Student: The target is a tetratricopeptide repeat-containing protein from Caloramator quimbayensis: MSFSCFNLALKLNWKEKNKSISRDYIEERLSRLYIVLGEYDKAINLLIKYRNNKNYINNAAKSYIFRTLNLAEELKNVS

The starting antibody Fv, numbered sequentially along each chain, is: VH: EVQLQESGPSLVKPSQTLSLTCSVTGDSISRGRWSWIRKFPGNKLEYMGYIGLLGATYYHPSLKSRISITRDTSKNQHYLQLSSVTTEDTATYYCANGDGKYWGEGTLVTVSA VL: DIVLTQSPATLSVTPGDSVSLSCRASQSLGYSLHWYQQKSHESPRLLIKYAFDRVSGIPSRFSGSGSGTDFTLSINSVETEDFGMYFCQQSFSRPRTFGGGTKLEIK

In silico complex, binder last:
């Protein structure tokens, strides 16, 4: 799945308010693609806001978002 | 606990090569990025470059023709060489890990005739 | 090169005061702005990464905010050990660059 498809999905999700696909899910998937490409700062920049208490996400989303964010930070630190 | 320590001469003559060693304990330098930063008189900081995964390097463009960062993973050390120094290279030199959490104590290098 | 402009250059305060230090970038950084403290004769110490993410072990009186081009480091109730230099640093674009620093000194 290309970056263009993910970016379009973010725009469509925002405009249509699609409840079955949330913004945090799309951002997490795009962050994974940045990790694969070695673009760790871009991956972190997508997800770091969810560490701020002002940005609610549910408990299930917290689990995979923080897992991906922590992975990006670890990979940046070691690469 | 990760610790870094710079070593090398404190006085270098113009036109010579400045050579510094960073000794790392508490982590393997084969993993991650290891950086050199310098602080000029007047509190100006400059990120000089780093060595990272598989020995790939990045250098500040203004230094690219004069700088070399290398490593010896068996000694857990990385090194800075800066050739053709002038008095403008007088600074405190620091080594650090890639995310900036761990820094050496710094070593003042004066370039003077 | 991305220029980081820190203001004010010097803050003179009494322990117990609360202060805010500004860092302004010449172009958007997203959240890729980090804050360091450097006391006399010490190495820099990372306080805040990615604008607001306080590093483990840093006291909660330090907090960061902002994104894009305008960033703030706040210190609530300054303690005597807080005096020294504060630098912002960006990792958004090569070369990585530092701001000129803000000196926090006792009044």
């Amino acid at each position: 799945m290309s970056f263009s498809c993910f970016n379009l999905a973010l725009k469509l999700n925002w405009k249509e308010k699609n409840k079955s696909i949330s913004r945090d899910y799309i951002e997490e998937r795009l962050s994974r693609l940045y990790i694969v490409l070695g673009e760790y700062d871009k991956a972190i920049n997508l997800l770091i806001k969810y560490r701020n208490n002002k940005n609610y996400i549910n408990n299930a989303a917290k689990s995979y978002i923080f897992r991906t964010l922590n992975l990006a930070e670890e990979l940046k630190n070691v690469s | 606990e990760v610790q870094l320590q710079e070593s090398g001469p404190s006085l270098v003559k113009p036109s010579q090569t400045l050579s510094l060693t960073c000794s790392v304990t508490g982590d393997s330098i084969s993993r991650g990025r290891w950086s050199w930063i310098r602080k000029f008189p007047g509190n100006k900081l400059e990120y000089m470059g780093y060595i990272g995964l598989l020995g790939a390097t990045y250098y500040h463009p203004s230094l690219k023709s004069r700088i070399s960062i290398t490593r010896d993973t068996s000694k857990n050390q990385h090194y800075l060489q800066l050739s053709s120094v002038t008095t403008e290279d007088t600074a405190t030199y620091y080594c650090a890990n890639g995310d900036g959490k761990y820094w050496g104590e710094g070593t003042l290098v004066t370039v003077s005739a | 090169d991305i220029v980081l402009t820190q203001s004010p250059a010097t803050l003179s305060v009494t322990p117990g005061d609360s202060v805010s230090l500004s860092c302004r970038a010449s172009q958007s950084l997203g959240y890729s702005l980090h804050w360091y403290q450097q006391k006399s004769h010490e190495s820099p110490r990372l306080l805040i990464k990615y604008a607001f993410d306080r590093v483990s072990g840093i006291p909660s009186r330090f907090s960061g905010s902002g994104s894009g081009t305008d960033f703030t480091l706040s210190i609530n109730s300054v303690e005597t050990e807080d005096f020294g230099m504060y630098f912002c640093q960006q990792s958004f674009s090569r070369p990585r660059t530092f701001g000129g620093g803000t000196k926090l000194e006792i009044k």

Tutor: All structures and outcomes here come from comparing computed predictions, not from measurements.

Student: The first mutant combines heavy-chain G32Y and light-chain Y50M. Gly32 makes a backbone hydrogen bond with target Val78, while Tyr50 hydrogen-bonds to target Asp41 and Lys76 and rests against Ile44 and Ile48. Is predicted binding worse?

Tutor: Yes, worse, with no reliable pose, so the start remains the working design. Methionine cannot replace tyrosine's hydroxyl, though the added bulk at heavy-chain 32 could also matter.

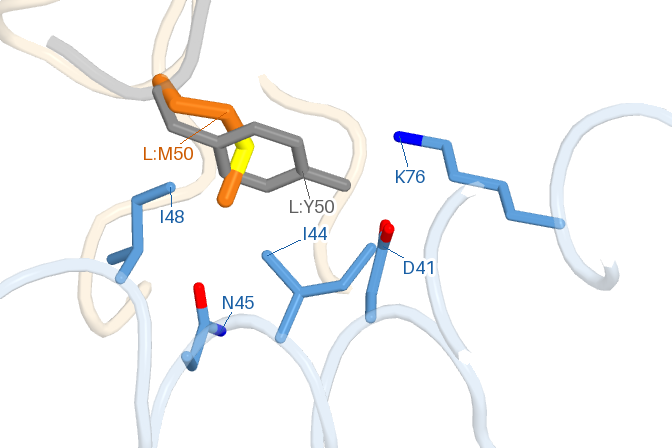
Light-chain Y50M near target Asp41, Ile48 and Lys76, with the old side chain gray, the new orange and target residues blue. Only one of the repeated predictions is pictured each time, with dashes for its possible hydrogen bonds; only those that persist from model to model count as bonds in the text.

Student: Next are light-chain Y31D and Y50K. Tyr31 lies against target Ile48, and its backbone hydrogen-bonds to Asn45. Should I order this mutant?

Tutor: No, predicted binding drops sharply, and the pose is uncertain. Replacing both rings with charges probably suits the greasy Ile44 and Ile48 patch poorly.

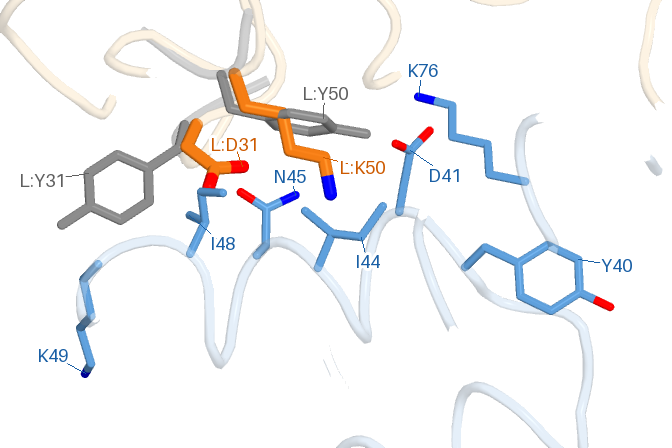
Light-chain Y50K and Y31D, overlaid on the earlier pose, near target Ile44, Asn45 and Ile48.

Student: Would you keep heavy-chain N97I with light-chain S91P? Asn97 has no regular target contact, and Ser91 grazes target Asp41 and Lys76.

Tutor: Either way; predicted binding hardly shifts, so the working design stays. Heavy-chain Asp99 gains a salt bridge with target Lys76, while light-chain Asp53 loses one with target Arg51. Such exchanges may cancel out.

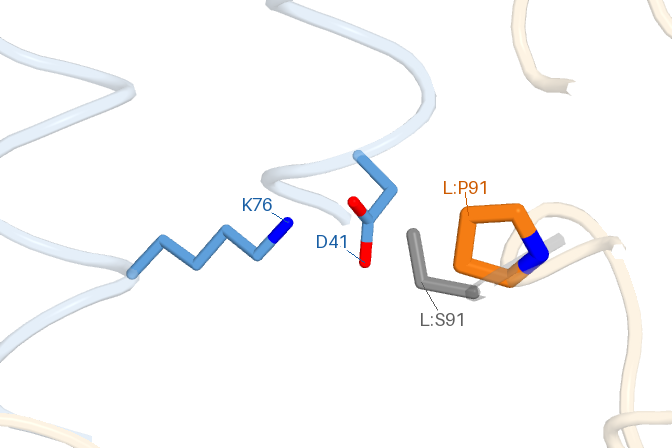
Light-chain S91P near target Asp41 and Lys76.

Student: Heavy-chain Leu53 touches target Ser79, and light-chain Phe52 lies against target Ile48, Lys49, Arg51 and Asn52. What is the predicted impact of L53T with F52Y?

Tutor: Negative, most likely, with no dependable pose. Both mutations add a hydroxyl where a nonpolar side chain made contact, but their effects cannot be separated.

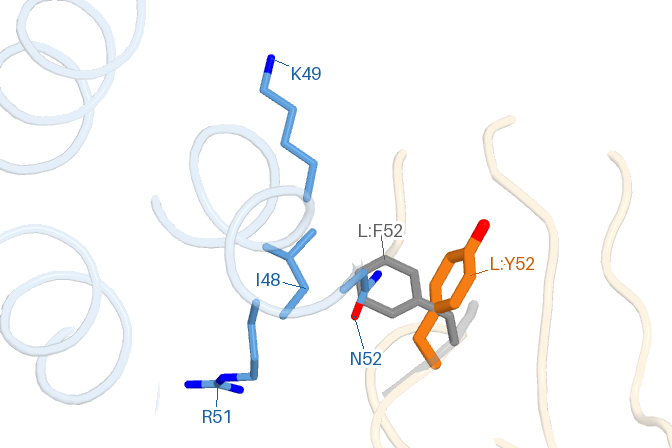
Light-chain F52Y near target Ile48, Lys49, Arg51 and Asn52.

Student: What is expected of light-chain G30A with S32V? In CDR-L1, Gly30 brushes target Asn45 and Ser32 hydrogen-bonds to it.

Tutor: Probably diminished binding, and the placement is uncertain. Valine cannot make serine's side-chain hydrogen bond, which may contribute.

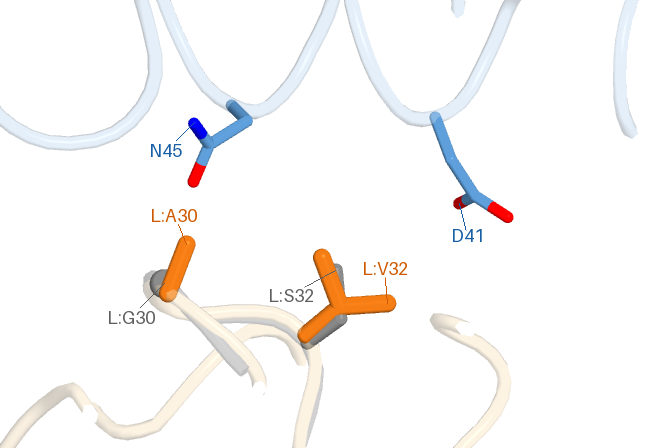
Light-chain S32V and G30A near target Asp41 and Asn45.

Student: Now heavy-chain G52S and D99S. Gly52, in CDR-H2, has no lasting contact, and Asp99, in CDR-H3, grazes target Asn77. Is predicted binding worse?

Tutor: No, it's better, and this becomes the working design. Ser52 settles against target Ser79, Ser99 still grazes Asn77, and heavy-chain Arg33 gains contact with target Val78. A closer fit around the target's tail may explain it, though neither mutation is isolated.

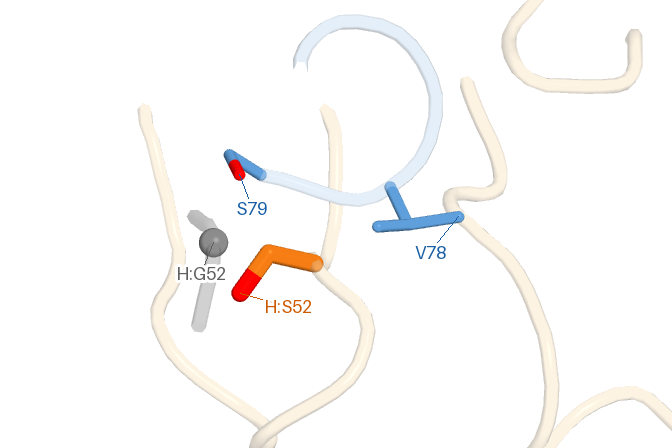
Heavy-chain G52S near target Val78 and Ser79.

Student: Heavy-chain Arg31 and Tyr50 only skim target Val78 and Ser79, respectively. Is heavy-chain R31V with Y50N worth ordering?

Tutor: No, predicted binding drops. Val31 still skims Val78, but Asn50 loses touch. Heavy-chain Arg33 also leaves target Val78, and light-chain Phe52 leaves target Arg51, so the original residues may support the fit indirectly.

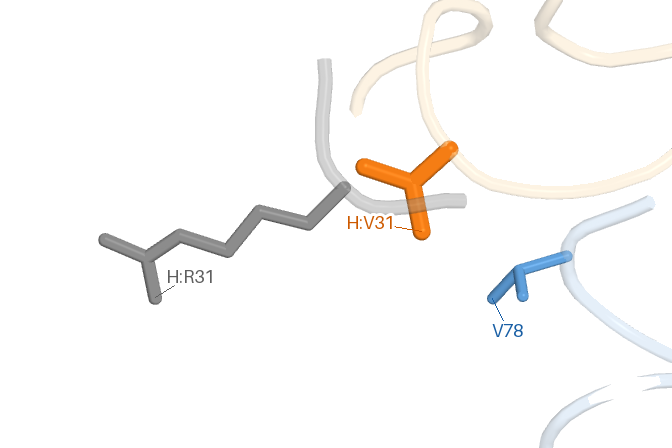
Heavy-chain R31V near target Val78.

Student: Keep or drop light-chain F52S with R94L? Phe52 covers the patch around target Ile48, while Arg94 has no consistent contact.

Tutor: Drop it; predicted binding suffers badly and no clear pose emerges. Serine is probably too small to cover what the ring did.

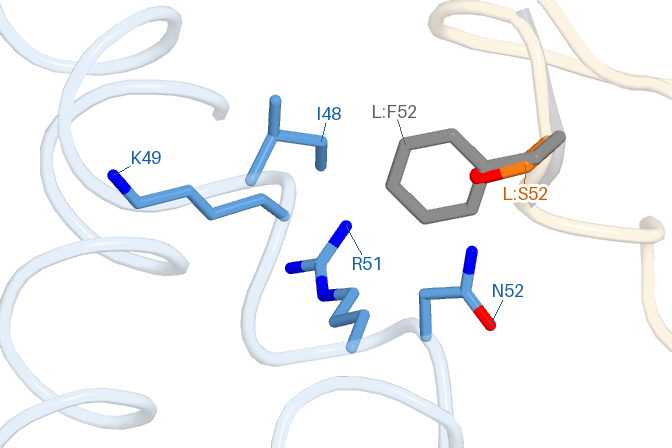
Light-chain F52S, overlaid on the earlier pose, near target Ile48 and Asn52.

Student: How would you describe heavy-chain S52G with S99R? Ser52 rests on target Ser79, and Ser99 brushes Asn77.

Tutor: Strongly negative, according to the prediction. Arg99 gains a salt bridge with target Glu74 and a hydrogen bond to Asn77, but Gly52 loses Ser79, and heavy-chain Arg33 and light-chain Phe52 again lose Val78 and Arg51. The new bonds may come at the expense of the overall fit.

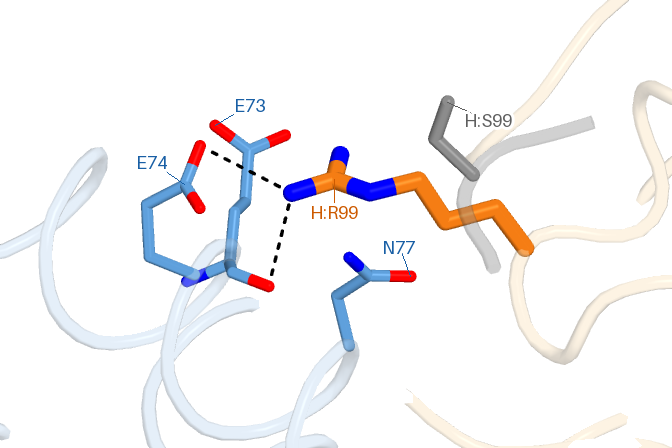
Heavy-chain S99R near target Glu74 and Asn77.

Student: What is expected of light-chain F52M with F92E? Phe52 sits on the target's Ile48 patch, while Phe92 has no stable contact.

Tutor: Probably much weaker binding, without a trustworthy pose. Flexible methionine may be a poor substitute for a flat ring, although the new charge could also hurt.

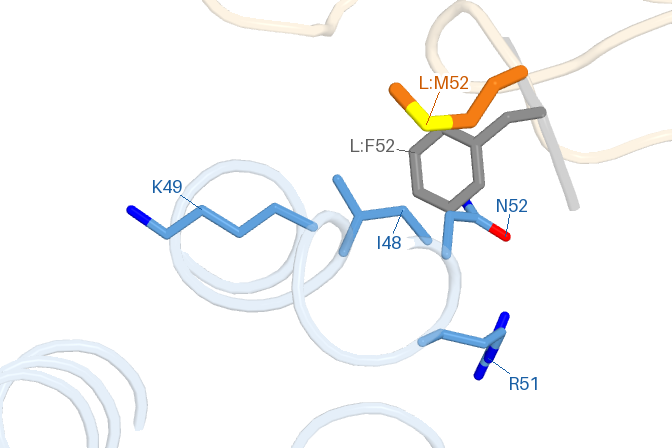
Light-chain F52M near target Ile48, Lys49, Arg51 and Asn52.

Student: Take light-chain G30N and Y50R. Gly30 grazes target Asn45, and Tyr50 lies on Ile44 and Ile48. Is predicted binding worse?

Tutor: Yes, far worse, with the pose unresolved. Arginine would plausibly put a charge beside the isoleucines and near target Lys76, which is also positive.

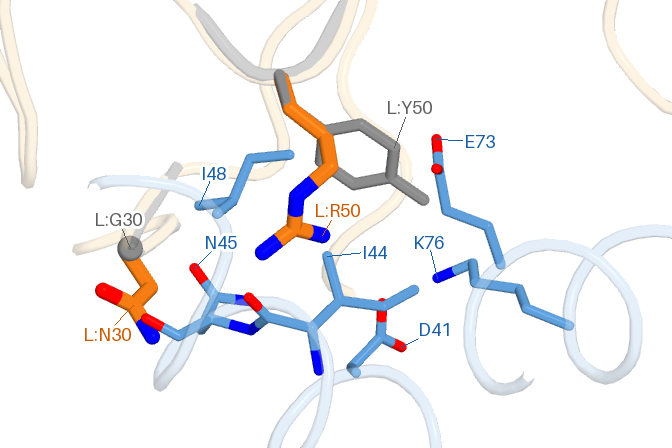
Light-chain Y50R and G30N, overlaid on the earlier pose, near target Asn45, Ile48 and Lys76.

Student: Should I order light-chain Y31H with K49Q? Tyr31 contacts target Asn45, Ile48 and Lys49. The light chain's own Lys49, a framework residue, forms a salt bridge with target Glu73 and sits near the like-charged Arg51.

Tutor: No, predicted binding falls steeply, leaving no convincing pose. Glutamine gives up the salt bridge and histidine offers less nonpolar surface; either could be responsible.

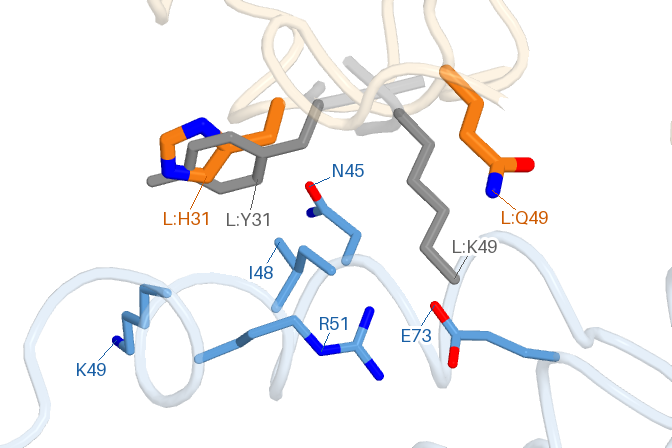
Light-chain Y31H and K49Q near target Ile48, Arg51 and Glu73.

Student: Would you keep heavy-chain S52L with light-chain S32N? These serines touch target Ser79 and hydrogen-bond to target Asn45, respectively.

Tutor: Drop it; predicted binding is far poorer and the placement doubtful. Asparagine can still hydrogen-bond, so size may be the problem at either site.

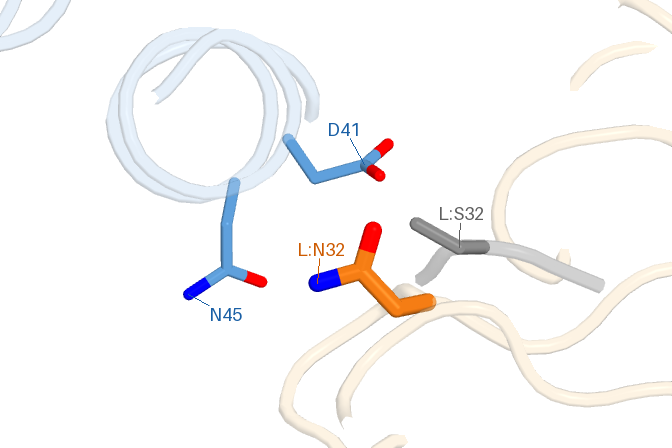
Light-chain S32N near target Asp41 and Asn45.

Student: In CDR-L3, light-chain Ser91 grazes target Asp41 and Lys76, and Arg96 sits near that lysine's positive charge. What is the predicted impact of S91I with R96F?

Tutor: Strongly negative, most likely. Both new residues only brush the target, and heavy-chain Arg33 loses target Val78. Removing a like charge ought to help, so the contacts explain little; perhaps greasy groups suit this charged spot poorly.

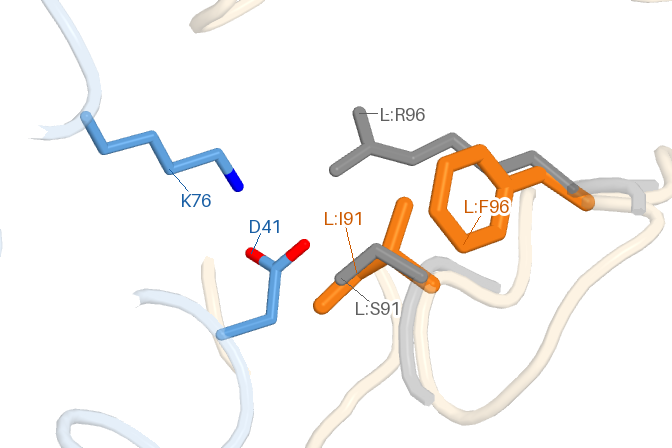
Light-chain S91I and R96F, with the old binder overlaid on the new pose, near target Asp41 and Lys76.

Student: What is expected of heavy-chain G32S with R33K, in CDR-H1? Gly32 now only brushes target Val78, while Arg33 rests on it and hydrogen-bonds to the Lys76 backbone.

Tutor: Probably improved binding, making this the working design. Ser32 grazes target Asn77 and Val78. Lys33 keeps the Lys76 bond, adds a backbone-to-backbone bond with Asn77, and lies along Asn77, Val78 and Ser79. The slimmer lysine may let the loop sit closer, though serine could share the credit.

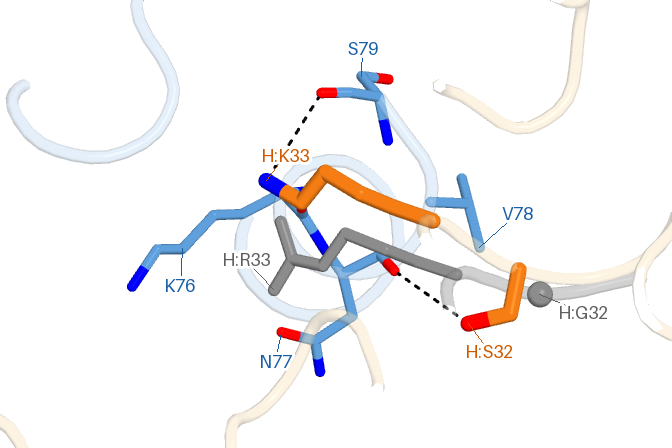
Heavy-chain R33K and G32S near target Lys76, Asn77, Val78 and Ser79.

Student: Heavy-chain K33R and S52G restore the starting residues at two positions touching that tail. Is predicted binding worse?

Tutor: Yes, far worse. Arg33 touches target Asn77 and Val78 but lacks both hydrogen bonds, and neither position retains Ser79. This suggests Lys33, Ser52 or both matter.

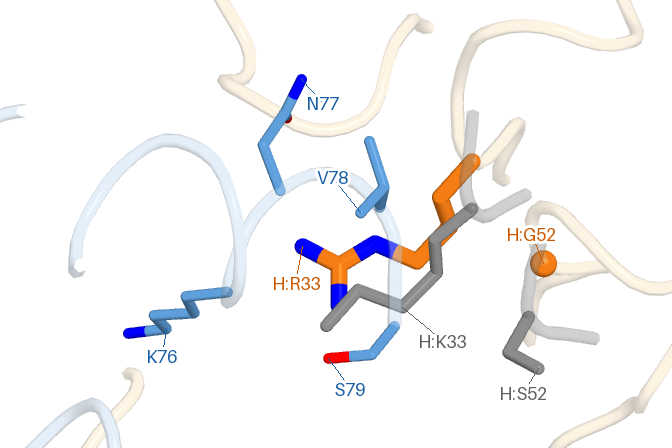
Heavy-chain K33R and S52G near target Lys76, Asn77, Val78 and Ser79.

Student: Is heavy-chain L53A with G100Q worth ordering? Leu53 now rests on target Val78 and bonds to it backbone to backbone. Gly100 has no regular contact.

Tutor: Yes, predicted binding improves, and it becomes the working design. Ala53 keeps both interactions, so leucine's bulk seems unnecessary. Gln100 makes no regular contact either, leaving the gain unexplained.

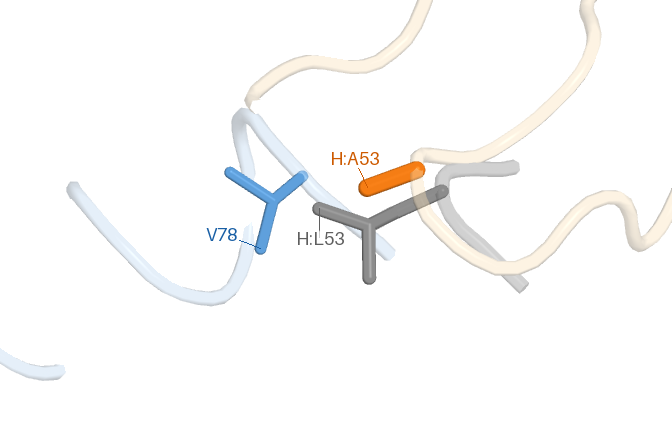
Heavy-chain L53A near target Val78.

Student: Keep or drop light-chain S32F with Y50D? Ser32 hydrogen-bonds to target Asp41 and Asn45. Tyr50 bonds to Asp41 and Lys76 and covers Ile44 and Ile48.

Tutor: Drop it; predicted binding suffers greatly, with no credible pose. Phenylalanine probably crowds a small polar site, while aspartate removes the ring and may repel Asp41.

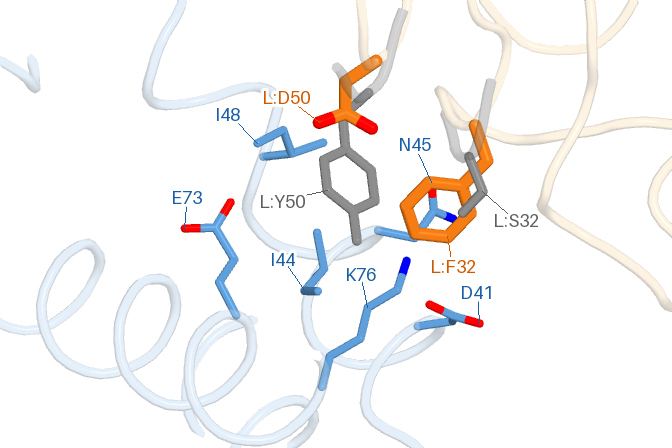
Light-chain Y50D and S32F near target Asp41, Asn45, Ile48 and Lys76.

Student: Which design is best overall?

Tutor: The one carrying heavy-chain G32S, R33K, G52S, L53A, D99S and G100Q, with the light chain unchanged. It is predicted to bind far better than the start, with moderate confidence in its interface: VH: EVQLQESGPSLVKPSQTLSLTCSVTGDSISRSKWSWIRKFPGNKLEYMGYISALGATYYHPSLKSRISITRDTSKNQHYLQLSSVTTEDTATYYCANGSQKYWGEGTLVTVSA VL: DIVLTQSPATLSVTPGDSVSLSCRASQSLGYSLHWYQQKSHESPRLLIKYAFDRVSGIPSRFSGSGSGTDFTLSINSVETEDFGMYFCQQSFSRPRTFGGGTKLEIK

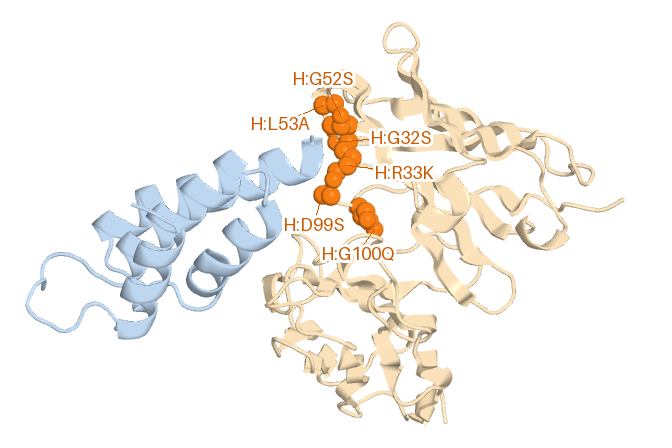
The final complex, with the target pale blue, the binder pale orange and the mutated side chains as orange spheres.

Student: So what does this target want from a binder?

Tutor: The predictions favor aromatic cover around target Ile44 and Ile48, supplied by light-chain Tyr31, Tyr50 and Phe52, with Tyr50 also bonding to Asp41 and Lys76. They favor small hydrogen-bonding residues alongside: light-chain Ser32 for target Asp41 and Asn45, and Ser91 for Asp41 and Lys76. Light-chain Lys49 and Asp53 supply opposite charges for target Glu73 and Arg51.

At the target's tail, Lys76 to Ser79, they favor close backbone hydrogen bonding, with heavy-chain Lys33 and small residues at 32, 52 and 53.

They argue against replacing the three light-chain rings, enlarging light-chain Ser32, or gaining a salt bridge at the expense of the surrounding fit. Because the mutations come in pairs, each single-position preference remains an inference.